# Designing a minibinder against a sigma-70 region 4 domain protein

The target is an RNA polymerase sigma-70 region 4 domain-containing protein. Its binding site is mostly helical, mixing basic side chains with tyrosines and methionines. The binder is an 84-residue minibinder that faces it mainly with helices 2 and 3.

Target sequence: MTYQEKMKWLGRYQAALSYQHMLEDEIEVLRSDAERVTTCMSGMPGRGGPNVDRLPRAVERIEKAQKKLAQQLDSCLETRMEVMHSIMALGDTAEQEVLRRRYVMGQSYTDIANAMGVVQRRVYQLHKAGVEKVELRS

Starting binder: MNEHIESILELKRQMAELLEQFAEVIEEAKRKGMDIEEIGYVMYLYRQLQRDIDNVEDEEDLEDLLEEYEASLEELEKLVDKAQ

The two are predicted to dock like this:
């Protein structure tokens, strides 16, 4: 695998989290839209108008998005364990810590440098060495 | 000194252009209904690139990061172009 392919594989947990957050944001939007539909329907005396289907469809969209989110939470747990397993197999403790902070904790190079008490250039060097050495495990 | 500052500003300008290209890849991947893992990865890289633009101030580090992000974008663009 190329260096870029290894980084992508290591990034699977953070990628899964990014998609989880997108789904959470989508649910918030759908709930806000449903509240507007409810407000528009307030005080309506009749039925059978064009708006009669809007609330059931809004609820259906929310339920579908919630099901996707539940599935995504499982994916996040699975990818976290797989990524951590590959990182913990590295022999070098410093490379291991950089990759764990980058790909499991989602820290920037600046955050990692501060946490490890080294300059950012050293973090970058350790990251590169760790990614080159990592053996990806499914 | 002015040359060093201008180099950093130019590198960050290039990274900001790259950031816009990542945003376009995200939207294209969504339009094509690509795998959620692929969409999530591009979104993750977008966030990390923004953080690096904001926080990294060493010229050599920025050069290395720009090269790495450019290579990542190229690979992702190929994947999006193949998608149906």
């Amino acid at each position: 695998m190329t260096y870029q392919e290894k980084m992508k594989w290591l990034g699977r947990y953070q990628a899964a989290l990014s998609y989880q957050h997108m789904l959470e944001d989508e649910i918030e939007v759908l709930r806000s839209d449903a509240e507007r539909v409810t407000t528009c329907m307030s005080g309506m005396p009749g039925r059978g108008g064009p708006n009669v289907d809007r609330l059931p469809r809004a609820v259906e969209r929310i339920e579908k998005a919630q099901k996707k989110l539940a599935q995504q939470l499982d994916s996040c747990l699975e990818t976290r364990m797989e990524v951590m397993h590959s990182i913990m197999a590295l022999g070098d403790t410093a490379e291991q810590e950089v990759l764990r902070r980058r790909y499991v904790m989602g820290q920037s190079y600046t955050d990692i440098a501060n946490a490890m008490g080294v300059v950012q250039r050293r973090v970058y060097q350790l990251h590169k060495a760790g990614v080159e050495k990592v053996e990806l495990r499914s | 000194m002015n040359e060093h500052i201008e180099s950093i500003l130019e590198l960050k300008r290039q990274m900001a252009e790259l950031l816009e290209q990542f945003a376009e890849v995200i939207e294209e991947a969504k339009r094509k209904g690509m795998d959620i893992e692929e969409i999530g990865y591009v979104m993750y890289l977008y966030r990390q690139l923004q953080r690096d633009i904001d926080n990294v101030e060493d010229e050599e580090d920025l050069e290395d990061l720009l090269e790495e992000y450019e290579a990542s974008l190229e690979e992702l663009e190929k994947l999006v172009d193949k998608a149906q």

All structures and outcomes here are model predictions, unverified by experiment. Each variant is built on the running best and compared with it, and replacements always refer to the binder.

## Y41I

Y41I, in helix 2, gives a far poorer predicted binder. The tyrosine packs against target K8 and A15, whereas the isoleucine variant cannot be placed reliably on the target. Losing the broad ring may be responsible, though no new contacts can be read. The starting design remains the running best.

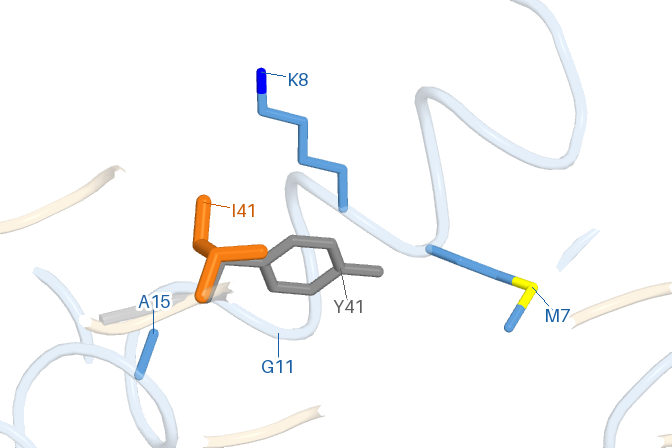
Y41I beside target M7, K8, G11 and A15, with the old side chain gray, the new one orange and target residues blue. Dashes in these pictures mark polar contacts in a single prediction; the text follows the consensus of the predictions, so the two can differ.

## I36P

With I36P, in helix 2, the modelled interaction gets much stronger. Both residues lie against target Y19, which binder I39 now joins, while binder R47 loses its hydrogen bond to target S18 and binder L65 leaves target Y124. Proline restricts the backbone and may settle this end of the helix, but the contacts alone do not explain so large a gain. I36P is carried forward.

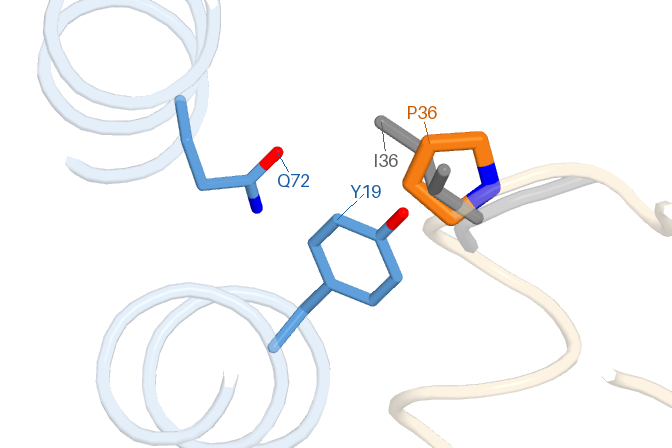
I36P with target Y19 and Q72.

## I39F and E60W

Together, I39F in helix 2 and E60W in helix 3 are predicted to bind worse. F39 keeps target Y19 and also reaches target M22. W60 retains a backbone hydrogen bond to target R121 and adds packing against it. Removing an acid near that arginine, or adding bulk, could be the cost, but the replacements cannot be judged separately. Neither is kept.

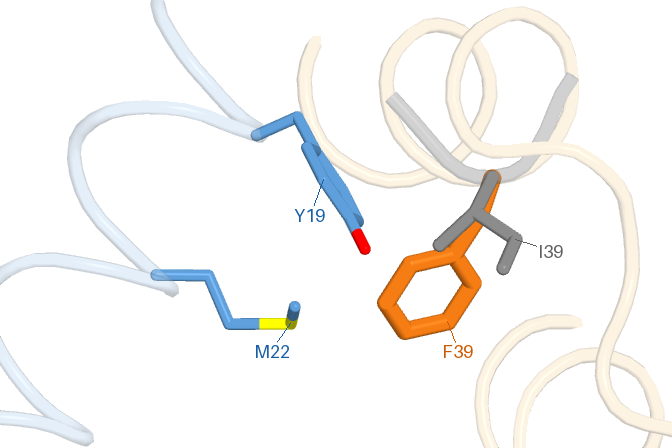
I39F with target Y19 and M22.

## D64T

D64T, in helix 3, leaves predicted binding about the same. The aspartate forms a salt bridge with target R121 and rests on target Y124; threonine only grazes Y124. Binder D61 and L65 move against that tyrosine, perhaps compensating. The running best stands.

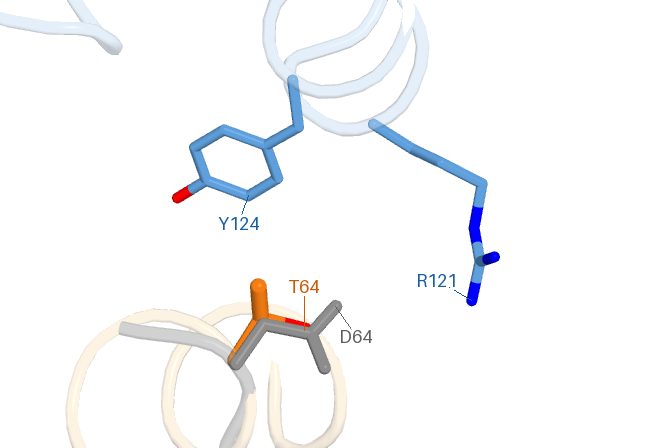
D64T with target R121 and Y124.

## E38Q and L76V

The pairing of E38Q in helix 2 with L76V in helix 3 is computed to be unfavorable. Binder E38 forms a salt bridge with target K8, which binder L76 just brushes, and neither new residue holds a lasting contact. The lost charge is a plausible cause, though the smaller valine may contribute. Both are dropped.

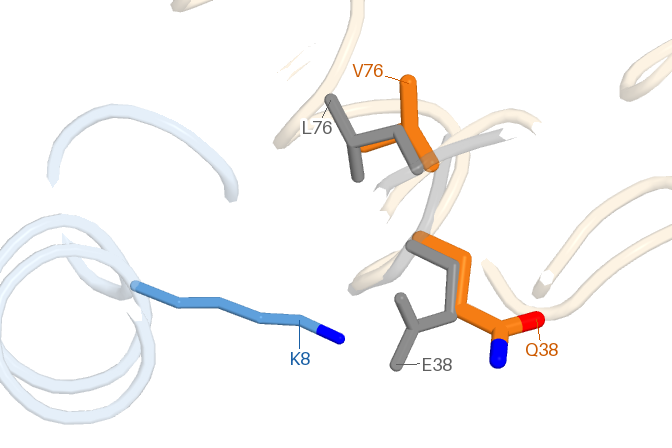
E38Q and L76V with target K8.

## Y44H

Y44H, in helix 2, makes little difference to the prediction. Either ring packs against target Q14, so a smaller one seems sufficient. Elsewhere, salt bridges to target D111 and R121 are lost, while binder E68 gains a hydrogen bond to target Y109. Tyrosine stays.

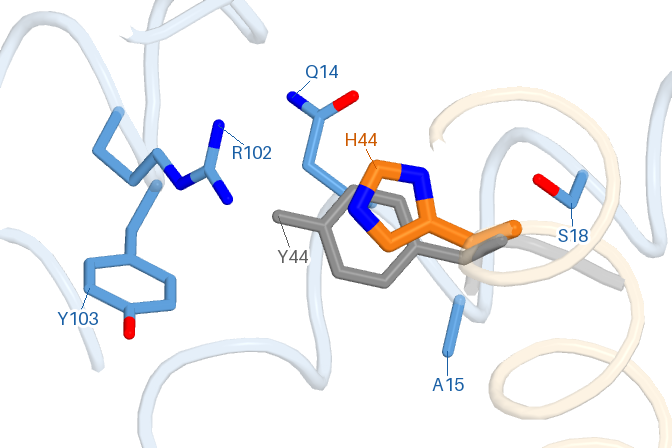
Y44H with target Q14, A15, S18, R102 and Y103.

## E38D

E38D, in helix 2, yields a better predicted binder. The salt bridge to target K8 persists, binder E37 gains packing on target R12, and binder R51 loses its bridge to target D111. The shorter acid may hold the same charge pair with less flexibility, although the contacts do not establish this. E38D joins the running best.

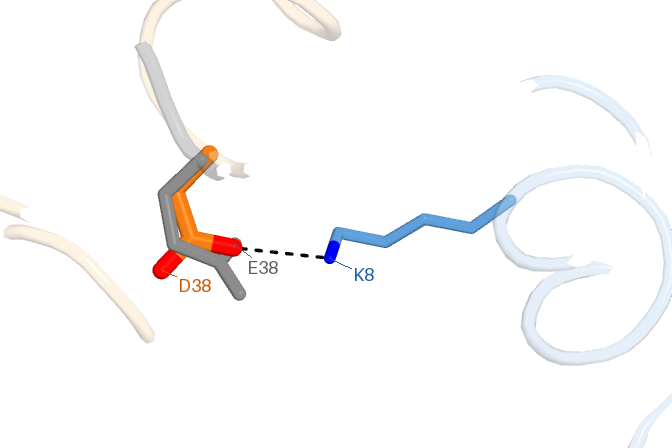
E38D with target K8.

## Y41I with P36 and D38 present

On this background, Y41I is far inferior by the score. The tyrosine spans target M7, K8, G11 and A15, while isoleucine reaches only K8 and A15. A short, branched side chain apparently cannot cover this helix surface, where glycine and alanine leave room for a ring. Y41 is retained.

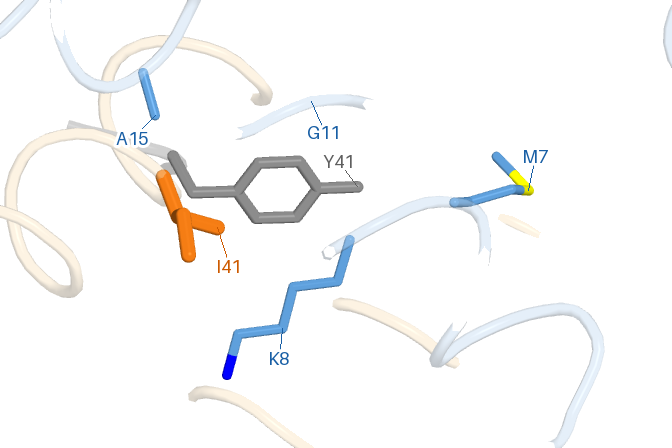
Y41I with target M7, K8, G11 and A15.

## E68M and E75F

Combining E68M and E75F, both in helix 3, is computed to be favorable. Binder residue 68 shifts from target M7 to target Y124, a natural partner for methionine's flexible, nonpolar chain. E75 has no stable contact, but F75 lies against target Q4, E5 and K8, probably along their hydrocarbon portions.

Binder D52 also gains a salt bridge to target R102, along with packing on target Y109 and a hydrogen bond to its backbone. Neither replacement can take the credit alone, and both are carried forward.

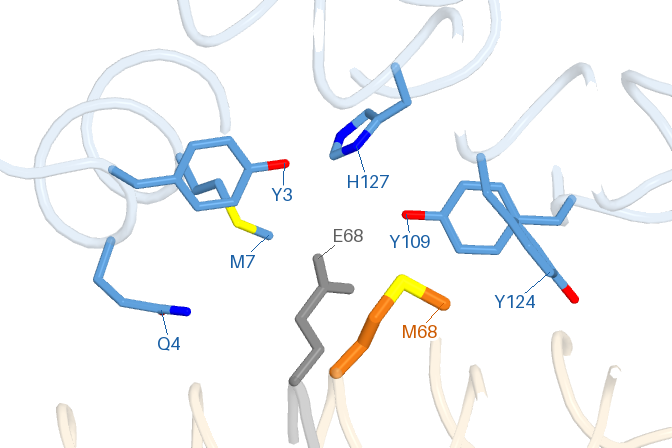
E68M with target Y3, Q4, M7, Y109, Y124 and H127.

## A71D

Predicted binding is essentially unchanged by A71D, in helix 3. Alanine and aspartate each only skim target Q4, so the added charge appears to find no partner. Alanine stays.

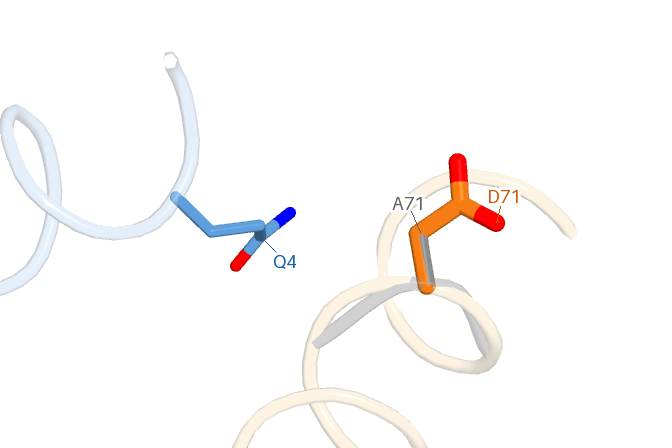
A71D with target Q4.

## V56T

V56T, in the loop between helices 2 and 3, is computed to be neutral. Valine lightly touches target T110 and Q120, whereas the similarly shaped threonine hydrogen-bonds to T110. Such a bond may do little more than replace one to water. The replacement is not adopted.

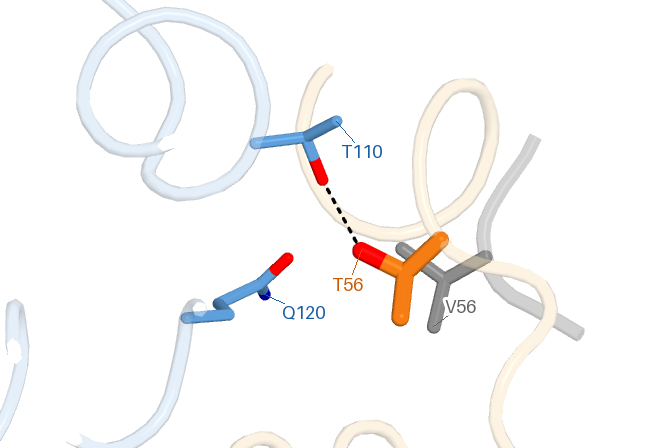
V56T with target T110 and Q120.

## S72M

With S72M, in helix 3, the modelled interaction holds about level. Serine's hydrogen bond to target Q4 gives way to methionine packing on target M7, and binder M68 reaches target Y109. The polar and nonpolar options seem comparable, and serine remains.

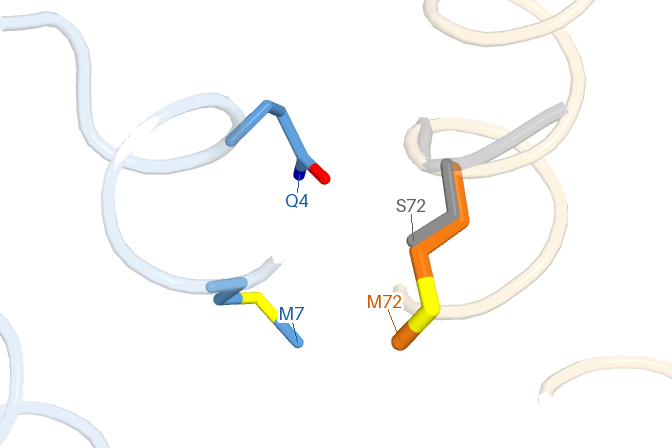
S72M with target Q4 and M7.

## R47K

R47K, in helix 2, is predicted to bind about equally well. Arginine makes only a glancing contact with target H21, and lysine has no consistent partner, suggesting there is little to lose here. The running best is unchanged.

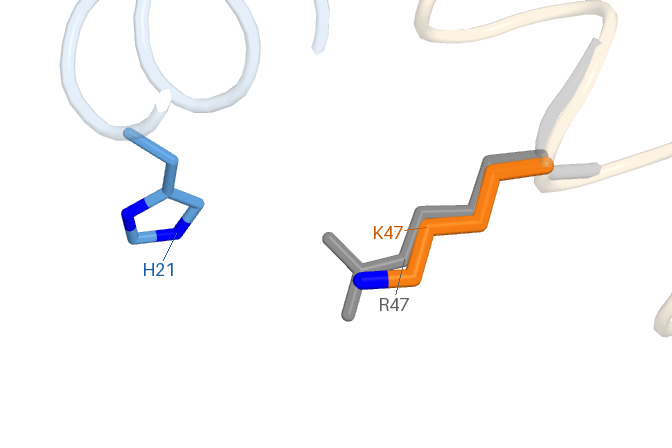
R47K with target H21.

## R47Y

R47Y likewise has no clear effect on predicted binding. The faint contact moves from target H21 to target S18. Even the positive charge appears dispensable at this position, though the ring brings no benefit. Arginine is kept.

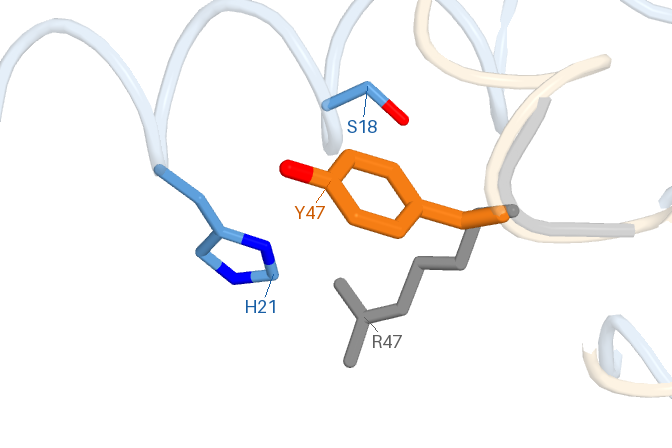
R47Y with target S18 and H21.

## Y41W

Y41W, in helix 2, ties roughly with the running best by the score. Tryptophan keeps target M7 and K8 and trades A15 for G11. Set beside isoleucine, this suggests the position needs a broad aromatic surface rather than tyrosine specifically. Tyrosine stays in place.

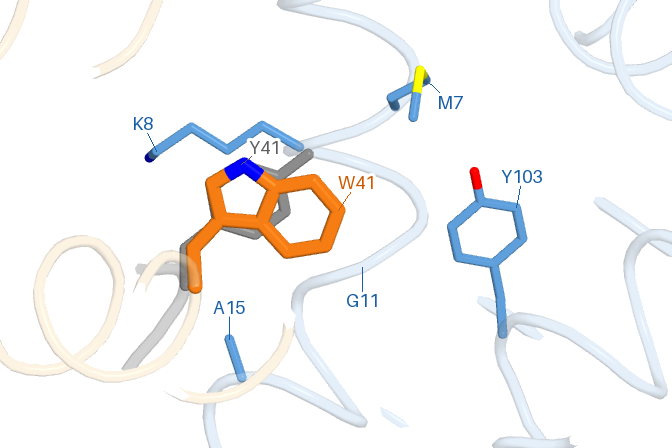
Y41W with target M7, K8, G11, A15 and Y103.

## Q48M

Q48M, in helix 2, leaves the modelled interaction much as it is. Glutamine hydrogen-bonds to the backbone of target Q107, while methionine packs on neighboring G106. This target loop seems to accept either kind of contact, and glutamine is retained.

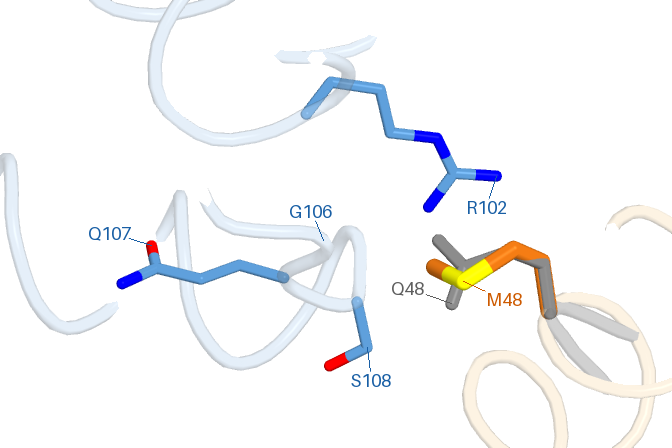
Q48M with target R102, G106, Q107 and S108.

## The resulting design

The overall best carries I36P, E38D, E68M and E75F. It is predicted to bind far better than the starting design, with a confidently modelled interface.

Final binder: MNEHIESILELKRQMAELLEQFAEVIEEAKRKGMDPEDIGYVMYLYRQLQRDIDNVEDEEDLEDLLEMYEASLEFLEKLVDKAQ

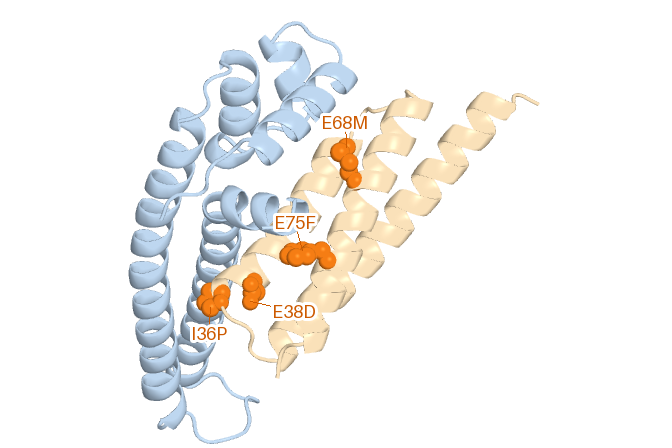
The final complex, with the target pale blue, the binder pale orange and side chains that differ from the start as orange spheres.

## What this target wants from a binder

On binder helix 2, the predictions favor a large aromatic residue at 41, tyrosine or tryptophan, over the target surface around M7 and K8. They also favor proline at 36 against target Y19, and an acid at 38, preferably aspartate, paired with target K8. On helix 3, they favor nonpolar M68 and F75 as a pair, covering target Y124 and the Q4, E5 and K8 patch.

Binder D52 pairs with target R102, and binder E60 and D64 with target R121, though none is shown to be essential on its own. Binder positions 44, 47, 48, 56, 64, 71 and 72 tolerate the replacements tried without predicted gain.

Above all, the predictions argue against isoleucine at 41. They also disfavor I39F with E60W and E38Q with L76V, each of which removes an acid near a basic target residue.